# Antibody Fv replacements against a nucleoid-associated protein

The target was a nucleoid-associated protein from a marine sediment metagenome, possibly just one domain of it. Its binding site combined a glycine-rich loop, exposed leucines and several acidic side chains.

Target sequence: MNKKIVGESGAGLVKITLNYLGKAIQVEIDDLIFKETDKQLVSDLFVAALNNVFEKYDTIIKEQIAKTYGIGKNTSLPPLMPGTNGFKN

Starting Fv: VH: QVQLKQSGPGLVQPSQSLSITCTVSGFSLTSYSVHWVRQSPGKGLEWLGVINSGGSTSYNTPFTSRLSINKDNSKSQVFFKMNSLQSNDTAIYYCARQPNDYDPYFDYWGQGTLVTVSA VL: DILLTQSPVILSVSPGERVSFSCRASQSVSIVLHWYQQRTNGSPRLLIKYVKKLESGIPSRFSGSGSGTDFTLSINSVESEDIADYYCQQSRRSPTTFGAGTKLELK

Here is the predicted structure of the unmutated complex.
Amino acid sequence: MNKKIVGESGAGLVKITLNYLGKAIQVEIDDLIFKETDKQLVSDLFVAALNNVFEKYDTIIKEQIAKTYGIGKNTSLPPLMPGTNGFKN
Amino acid sequence: QVQLKQSGPGLVQPSQSLSITCTVSGFSLTSYSVHWVRQSPGKGLEWLGVINSGGSTSYNTPFTSRLSINKDNSKSQVFFKMNSLQSNDTAIYYCARQPNDYDPYFDYWGQGTLVTVSA
Amino acid sequence: DILLTQSPVILSVSPGERVSFSCRASQSVSIVLHWYQQRTNGSPRLLIKYVKKLESGIPSRFSGSGSGTDFTLSINSVESEDIADYYCQQSRRSPTTFGAGTKLELK
């Protein structure tokens, strides 16, 4: 299982990678951020990258579930990321 | 192919309204914000406002009383309307795409619409 | 509003020379500064985002540096296709603002 989901913010200044089980496995941080003194900007970029990867995870996994189980595209699946507690390995 | 195509040039009488339509292709207006920027000899490039993917708008303060931005997602069209034009509103008006909420720059621009406010 | 001051107004160079464009902000914009190219009769074209991140399709002879209030765009060997106006943009503070531009011309 080599599939990964990458979210990013700030044109790649922060990248966060999940696997298909929804576990975070890597954070990549651009050198520009390490020298940055604007803490609010840095915090906003991390929040943005997290939200981006969570949105991608939800979309990709819901599509995979629908394809695997033959569920029609009109079937609504529950949220799988942020604010959900429903992940199961 | 991402494209933003604007309605053609306009001659506007003082105190009249300006309307420009930006027709987009290669992306959905439900997923991207579209901004309006003008370019004039007096003030150069000047940000005017934005309509986001959800339809909310924000306008640069000098324009809040006379600028309205709307869209029709199904027609892939963004509508720019500005009232009470004067000679210093003569400029090239652009629509431009922001690639996502967390990247506040413009990766694709329309061809521009020259608007001349007659003396 | 944050004022961006670009200098010089005009750069005149020979092909193959290295050039640098200056952009200075009236207050810190951290690293949230972007660069655009505009050729005659063209629309602005995104070159660099977040100080140094090259936009896809932009030649590697373009580069950027700086942070805070002082920023530089550089072309390490100017080509004739680089004749254009160059603008910086800050988007750290609303409203986003642009510099007045620097014109690059060949001798």

H: and L: mark the antibody's heavy and light chains, and unprefixed residues belong to the target. Numbering is sequential along each chain. Nothing here was measured: the structures were predicted, and every effect reflects a computed score for the interface.

Initially, CDR-H3 reached Gly10, Ala11 and Ala48. The light chain covered Gly10, Ala11, Leu13, Leu32 and Leu41, and made polar contacts with Asp30, Glu36 and Asp38. Each variant was compared with the parent sequence, meaning the best design up to that point.

## Phenylalanine in place of L:Ser30, glutamine in place of L:Lys52, leucine in place of L:Arg92

The modelled interface deteriorated sharply, and the parent sequence was kept. In CDR-L1, L:Ser30 had hydrogen-bonded to Glu36; in CDR-L2, L:Lys52 had rested on Leu32; and in CDR-L3, L:Arg92 had formed a salt bridge with Asp38. The variant could not be placed reliably, but removing two positive charges plausibly suited this acidic surface poorly.

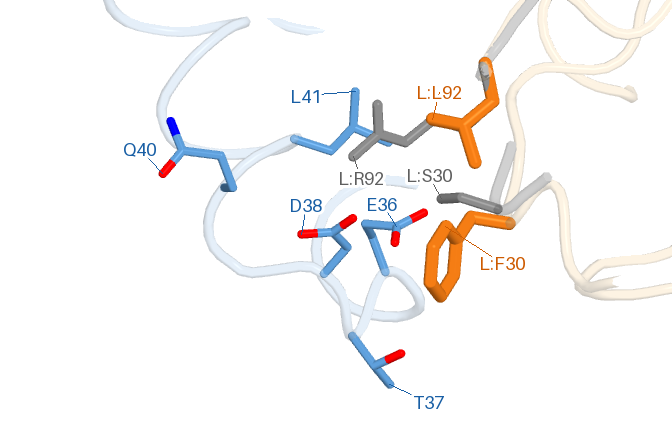
Phenylalanine at L:30 and leucine at L:92 near Glu36, Asp38 and Leu41, with old side chains gray, new ones orange and target residues blue. Only one of the repeated predictions is pictured each time, with dashes for its possible hydrogen bonds; the text follows the consensus of the predictions, so the two can differ.

## Tryptophan in place of H:Asn52, alanine in place of L:Ser30, leucine in place of L:Lys49

This combination was predicted to be beneficial and became the parent sequence. L:Ala30 gave up the Glu36 hydrogen bond but stayed against Asp38. The framework residue L:Leu49 covered Ala11 as lysine had, perhaps a better match for a methyl group. Position H:52, in CDR-H2, had no consistent contact before or after. In CDR-H3, H:Asp101 gained hydrogen bonds to the Gly10 and Ala11 backbone, while H:Asp103 and H:Tyr105 lost their hold on Ala11. No single replacement could be credited.

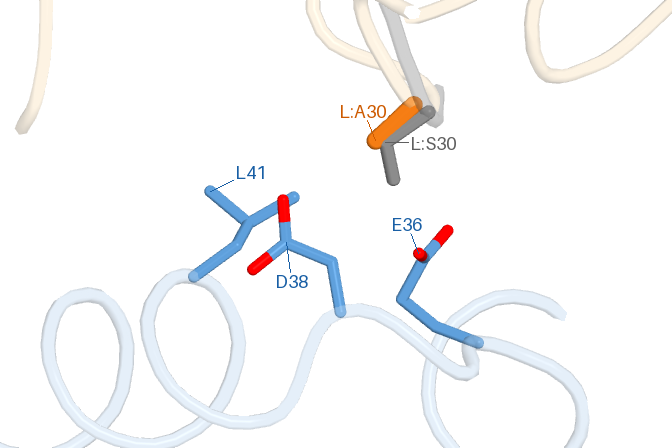
Alanine at L:30 with Glu36, Asp38 and Leu41.

## Isoleucine in place of H:Asp101, methionine in place of H:Tyr102, serine in place of L:Ala30

The variant was far inferior by the score and was dropped. Isoleucine, whose side chain cannot accept hydrogen bonds, lost the links to Gly10 and Ala11. H:Tyr102 had lain across Leu41, Asp44 and Leu45; methionine exchanged Leu41 for Ala48 and added a backbone bond to Asn89. Serine restored the Glu36 bond without rescuing the set.

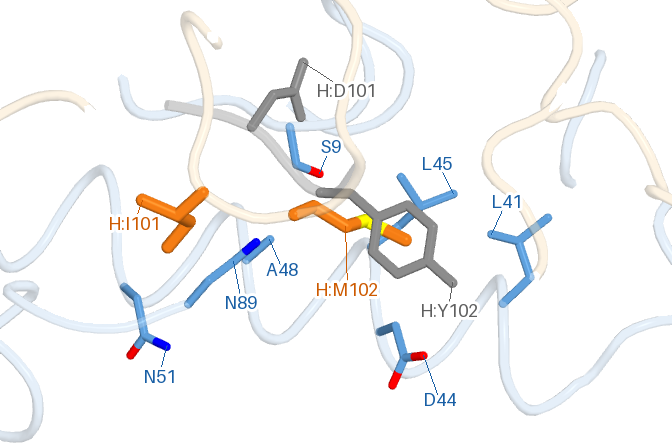
Isoleucine at H:101 and methionine at H:102 with Ser9, Leu41, Asp44, Leu45 and Ala48.

## Leucine in place of H:Tyr102, histidine in place of L:Arg92

These replacements were predicted to be deleterious and were not kept. Like methionine, H:Leu102 met Asp44, Leu45 and Ala48 but missed Leu41. Histidine, usually uncharged, touched Leu41 but offered Asp38 a hydrogen bond instead of a salt bridge. Losing either the tyrosine ring or the charge pair could have been responsible.

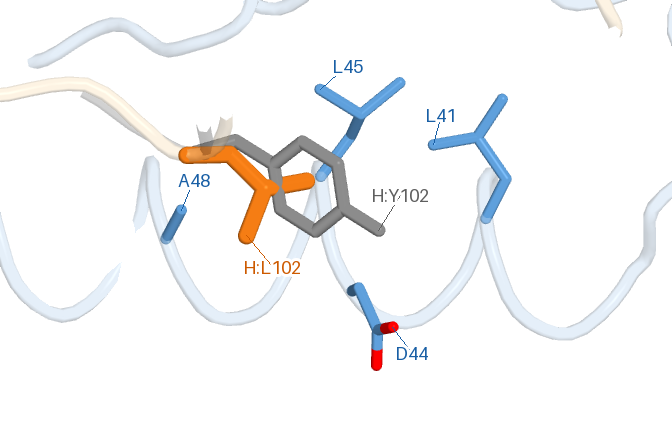
Leucine at H:102 with Leu41, Asp44, Leu45 and Ala48.

## Isoleucine in place of H:Asn100, alanine in place of H:Asp101, valine in place of L:Ile31

The modelled interface deteriorated greatly, so the parent sequence stood. H:Asn100 had hydrogen-bonded to Glu55, whereas isoleucine only grazed Asn52. H:Ala101 made no lasting contact, and H:Tyr102 left Leu45. L:Val31 still met Leu32, suggesting that the cost lay mainly in stripping two polar groups from CDR-H3.

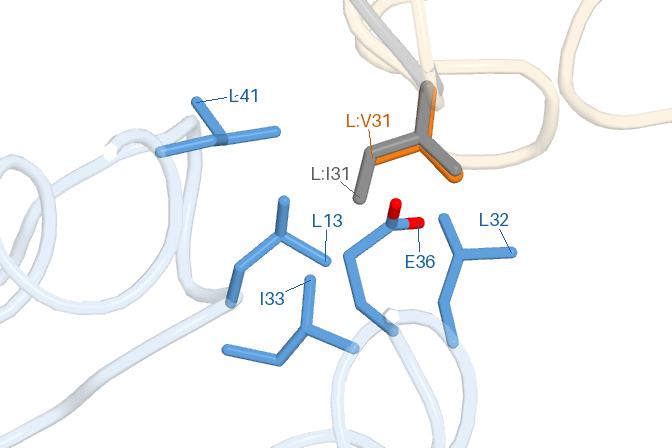
Valine at L:31 with Leu13, Leu32 and Leu41.

## Phenylalanine in place of H:Tyr105 and of L:Tyr50

By the score, this pair was inferior and was set aside. Each replacement removed only a hydroxyl. L:Phe50, in CDR-L2, still covered Gly10, Ala11 and Leu13, while H:Phe105 lost a marginal contact with Ala11. H:Asp101 also disengaged from Ser9, Gly10 and Ala11, so the hydroxyls may have mattered indirectly.

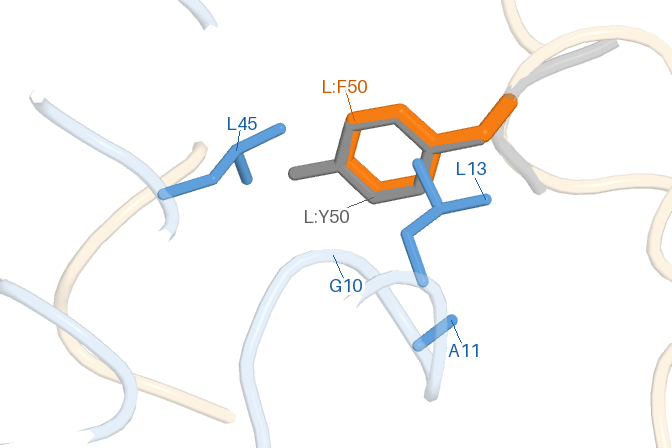
Phenylalanine at L:50 with Gly10, Ala11 and Leu13.

## Serine in place of H:Asp101, leucine in place of L:Ile31, threonine in place of L:Lys52

The predicted effect was deleterious, and the parent sequence remained. H:Ser101 bonded to the Glu8 backbone, leaving H:Asn100 to bond to Gly10. L:Leu31 added Leu41 to its Leu32 contact, but the short L:Thr52 scarcely reached Leu32, and L:Leu49 left Ala11. The new contacts apparently did not make up for the old.

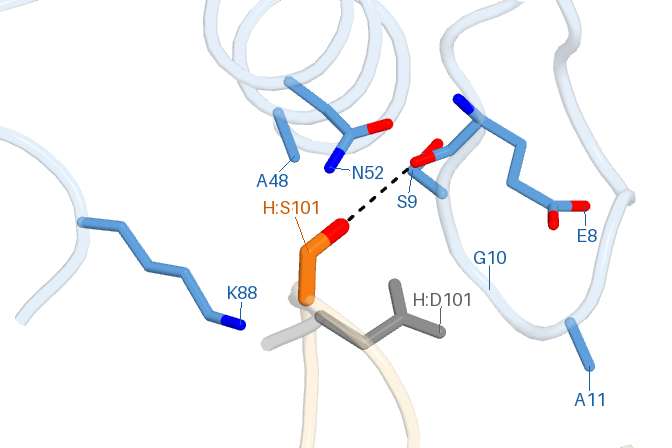
Serine at H:101 with Glu8, Ser9, Gly10 and Ala11.

## Tyrosine in place of L:Val32, phenylalanine in place of L:Leu49

A large deterioration of the modelled interface ruled this variant out. L:Val32 had fitted against Leu41, and L:Leu49 against Ala11. No dependable binding arrangement emerged; aromatic rings may have been too bulky at one or both positions.

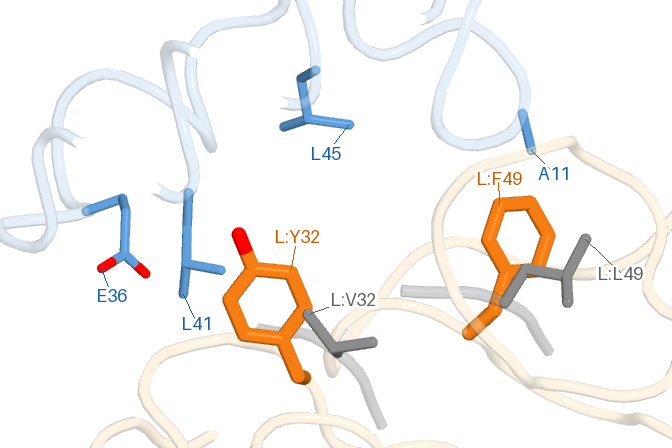
Tyrosine at L:32 and phenylalanine at L:49 with Ala11 and Leu41.

## Valine in place of H:Tyr102, leucine in place of L:Ile31, tyrosine in place of L:Lys53

This variant proved inferior by the score and was discarded. The smaller H:Val102 retained Asp44 and Leu45 but not Leu41. L:Leu31 extended to Leu13 and Glu36. L:Tyr53, in CDR-L2, spread over Ala11, Gly12 and Leu13, but reduced the Asp30 salt bridge to a hydrogen bond, and L:Tyr50 left Ala11. Broader light-chain packing was seemingly not enough.

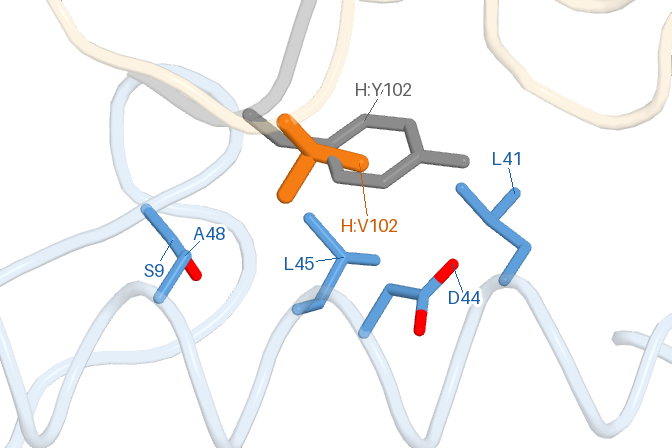
Valine at H:102 with Leu41, Asp44 and Leu45.

## Leucine in place of H:Tyr102, tryptophan in place of L:Ala30, arginine in place of L:Lys52

Together these were predicted to be strongly deleterious and were abandoned. The old side chains had met the Leu41 helix, Asp38 and Leu32, respectively; the new contacts were too uncertain to assign. As with phenylalanine earlier, a large ring at L:30 may have crowded the loop around Asp38.

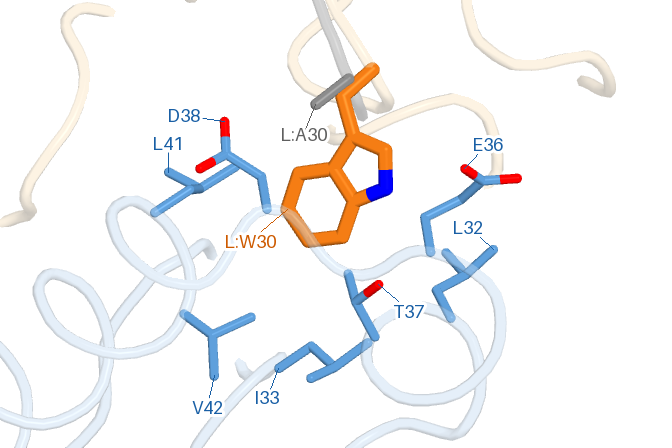
Tryptophan at L:30 with Glu36, Thr37 and Asp38.

## Glutamine in place of H:Asp101, aspartate in place of H:Tyr105, isoleucine in place of L:Leu49

The modelled interface deteriorated, leaving the parent sequence unchanged. H:Gln101 lay against Asn52 instead of the glycine-rich loop, where H:Asn100 took up Gly10. H:Asp105 had no regular partner, L:Ile49 only brushed Ala11, and L:Tyr50 lost that residue. Poorer coverage of Ala11 may have contributed.

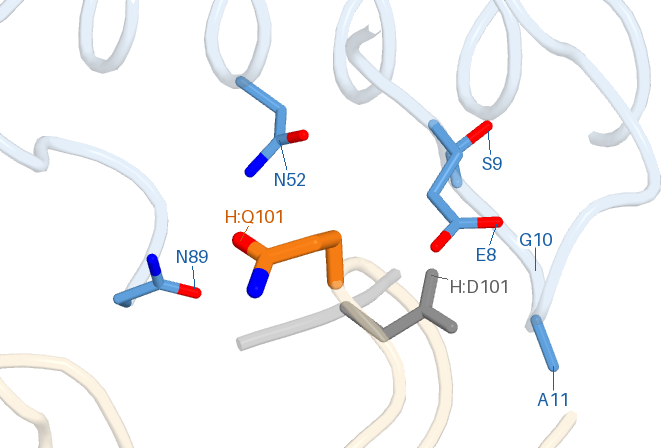
Glutamine at H:101 with Gly10, Ala11 and Asn52.

## Valine in place of L:Ile31, lysine in place of L:Arg92

This conservative pair was inferior by the score and was not retained. Valine still touched Leu32 and lysine still paired with Asp38, so the contacts did not explain the result. Isoleucine's extra carbon or arginine's broader charged group may have given a closer fit.

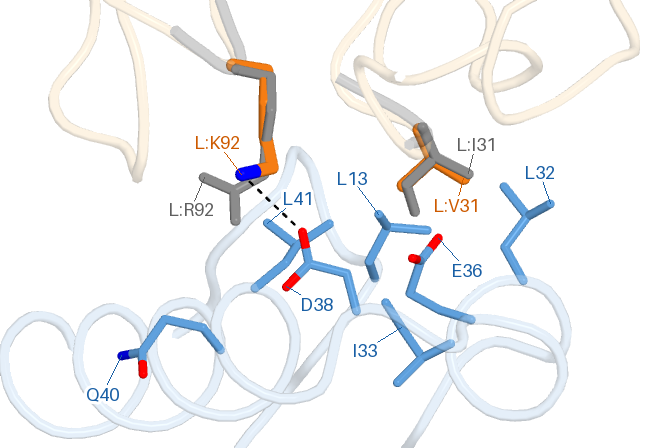
Valine at L:31 and lysine at L:92 with Leu32, Asp38 and Leu41.

## Isoleucine in place of L:Lys53, tyrosine in place of L:Arg92

The prediction was severely deleterious, and neither replacement was kept. Both salt bridges disappeared: L:Ile53 met Ala11 and Leu13 but not Asp30, while L:Tyr92 formed a hydrogen bond with Asp38. The Fv shifted, bringing H:Trp52 and H:Pro104 against Phe87. The two charge pairs had probably helped to fix its orientation.

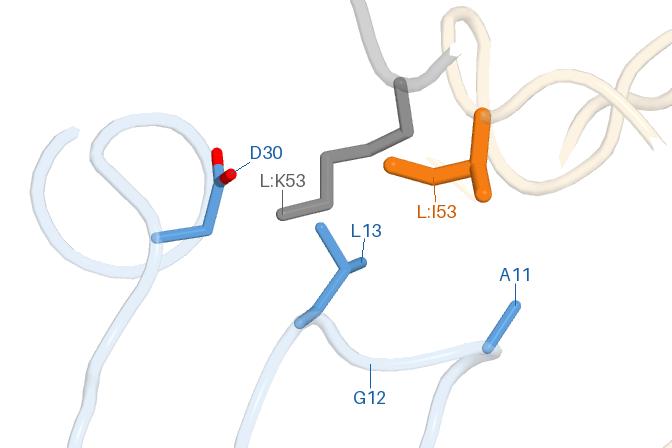
Isoleucine at L:53 with Ala11, Leu13 and Asp30.

## Isoleucine in place of H:Ser33, valine in place of H:Pro104

The modelled interface improved, and both replacements entered the parent sequence. Neither position, in CDR-H1 and CDR-H3 respectively, consistently touched the target before or after. H:Asp101 left Ser9, Gly10 and Ala11 and approached the like-charged Glu55, while H:Asp103 bonded to the Gly10 backbone. These contacts did not account for the gain, which may have come from a reshaped CDR-H3. They did show that the backbone bonds of H:Asp101 were dispensable in this setting.

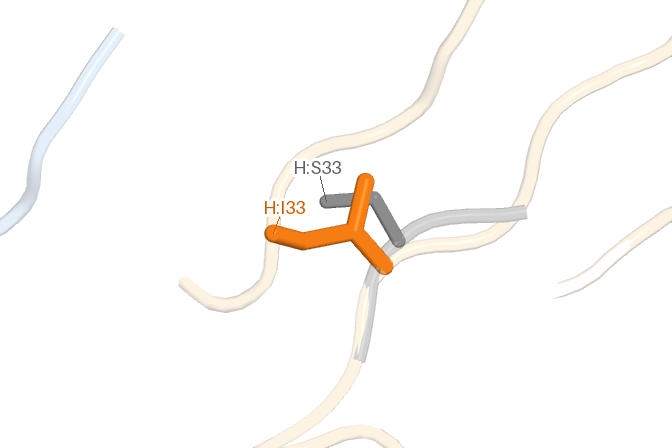
Isoleucine at H:33, with no target residue near enough to draw.

## Leucine in place of H:Trp52, glutamate in place of H:Asp101, lysine in place of L:Arg92

Against the updated parent sequence, this variant was much inferior by the score and was dropped. H:Trp52 had come to rest on Asn89, a contact the smaller leucine lost. H:Glu101 stayed unfavorably near Glu55 and gave up aspartate's contact with Lys88. L:Lys92 preserved the Asp38 salt bridge but not arginine's packing on Leu41, and L:Ala30 left Asp38. Charge alone seemed insufficient at L:92.

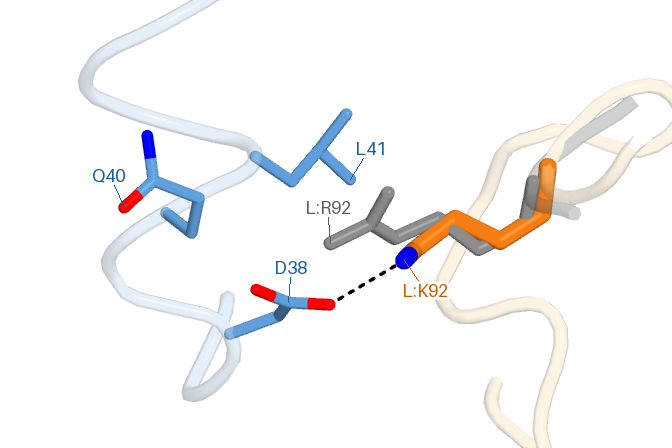
Lysine at L:92 with Asp38, Gln40 and Leu41.

## Leucine in place of H:Ser58, tryptophan in place of H:Tyr102, serine in place of L:Ala30

The modelled interface deteriorated steeply, and the parent sequence was retained. H:Tyr102 had covered Asp44, Leu45 and Ala48, but tryptophan kept only Ala48, suggesting that the larger ring fitted the helix poorly. L:Ser30 added a hydrogen bond to Asp38, while L:Tyr50 lost Ala11. Position H:58, in CDR-H2, remained without a stable contact.

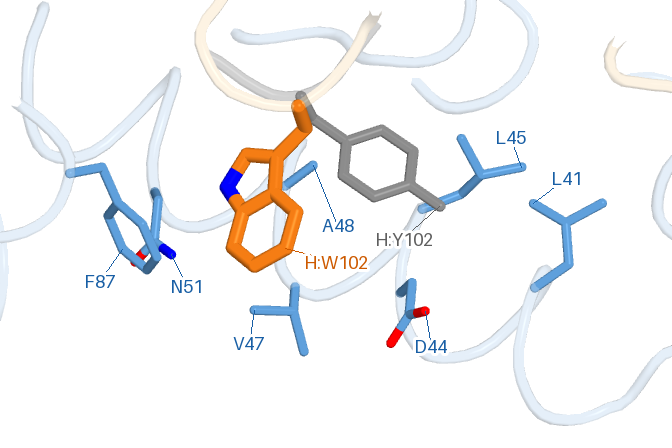
Tryptophan at H:102 with Asp44, Leu45 and Ala48.

## Threonine in place of H:Asn100, leucine in place of L:Val51, aspartate in place of L:Lys52

These three were predicted to be beneficial and were carried forward. In CDR-L2, L:Leu51 reached Leu32, which valine had not, and L:Ile31 gained contacts with Leu13 and Leu32. L:Asp52 surrendered most of lysine's Leu32 contact and the salt bridge it had by then formed with Asp30, but L:Lys53 still paired with Asp30.

Neither side chain at H:100 held a contact, although H:Asp101 moved clear of Glu55. L:Tyr50 left Ala11 and L:Lys53 left Leu13. Better hydrophobic packing and less repulsion plausibly outweighed the losses.

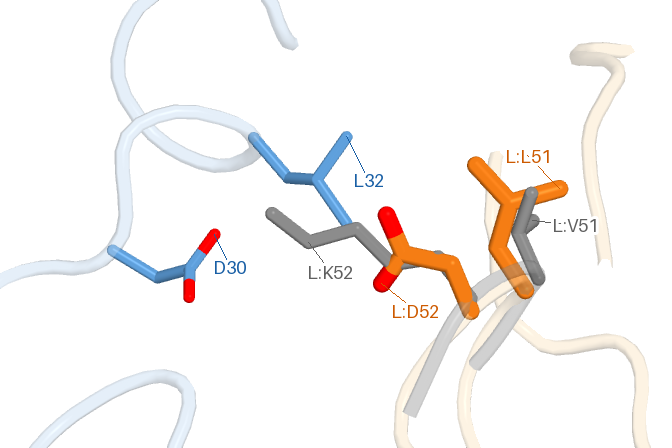
Leucine at L:51 and aspartate at L:52 with Asp30 and Leu32.

## Aspartate in place of L:Tyr50, tyrosine in place of L:Leu51, glutamine in place of L:Arg92

By the score, the variant fell far below the parent sequence and was discarded. It had no trustworthy position on the target. Aspartate removed the ring covering Gly10 and Leu13, tyrosine added bulk beside Leu32, and neutral glutamine could not form a salt bridge with Asp38. Any of these could have contributed.

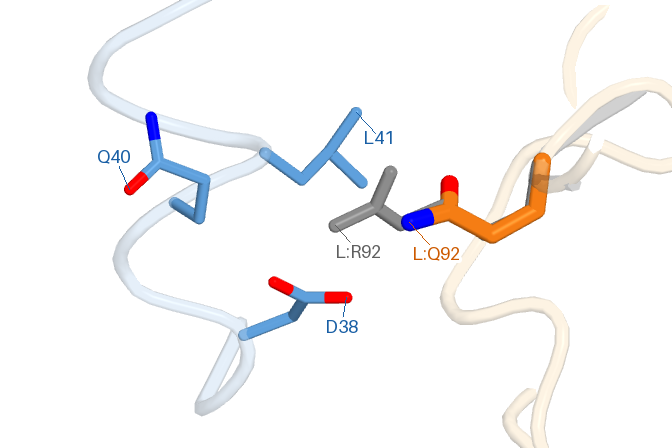
Glutamine at L:92 with Asp38, Gln40 and Leu41, the variant overlaid on the parent's pose.

## The final design and the target's preferences

The best design carried H:Ile33, H:Trp52, H:Thr100, H:Val104, L:Ala30, L:Leu49, L:Leu51 and L:Asp52. It was far superior to the starting Fv by the score, and its interface was predicted with confidence.

Final Fv: VH: QVQLKQSGPGLVQPSQSLSITCTVSGFSLTSYIVHWVRQSPGKGLEWLGVIWSGGSTSYNTPFTSRLSINKDNSKSQVFFKMNSLQSNDTAIYYCARQPTDYDVYFDYWGQGTLVTVSA VL: DILLTQSPVILSVSPGERVSFSCRASQSVAIVLHWYQQRTNGSPRLLILYLDKLESGIPSRFSGSGSGTDFTLSINSVESEDIADYYCQQSRRSPTTFGAGTKLELK

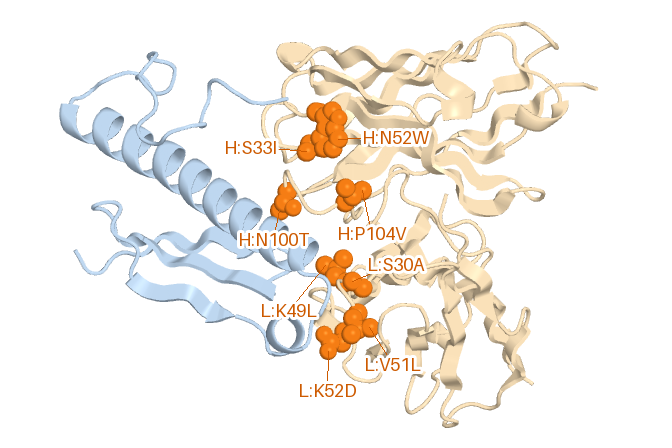
The final complex, with the target pale blue, the Fv pale orange and side chains that differ from the start as orange spheres.

Because replacements came in groups, preferences at single positions remained inferences. The predictions favored aliphatic side chains over the target's hydrophobic patch: L:Ile31 on Leu13 and Leu32, L:Leu51 on Leu32, L:Val32 on Leu41 and L:Leu49 on Ala11. Tyrosine suited L:50, over Gly10 and Leu13, and H:102, along Asp44, Leu45 and Ala48.

They also favored positive partners for two acids: L:Lys53 for Asp30, and L:Arg92, which also packed on Leu41, for Asp38. H:Asp103 bonded to the Gly10 backbone, while H:Trp52 and the backbone of H:Gly54 and H:Gly55 held Asn89.

The predictions argued against aromatic bulk at L:30, L:32, L:49 or L:51, and against neutralizing L:Lys53 or L:Arg92. Every variant that replaced H:Asp101, H:Tyr102, L:Ile31 or L:Arg92 was inferior by the score, even when the new side chain was similar.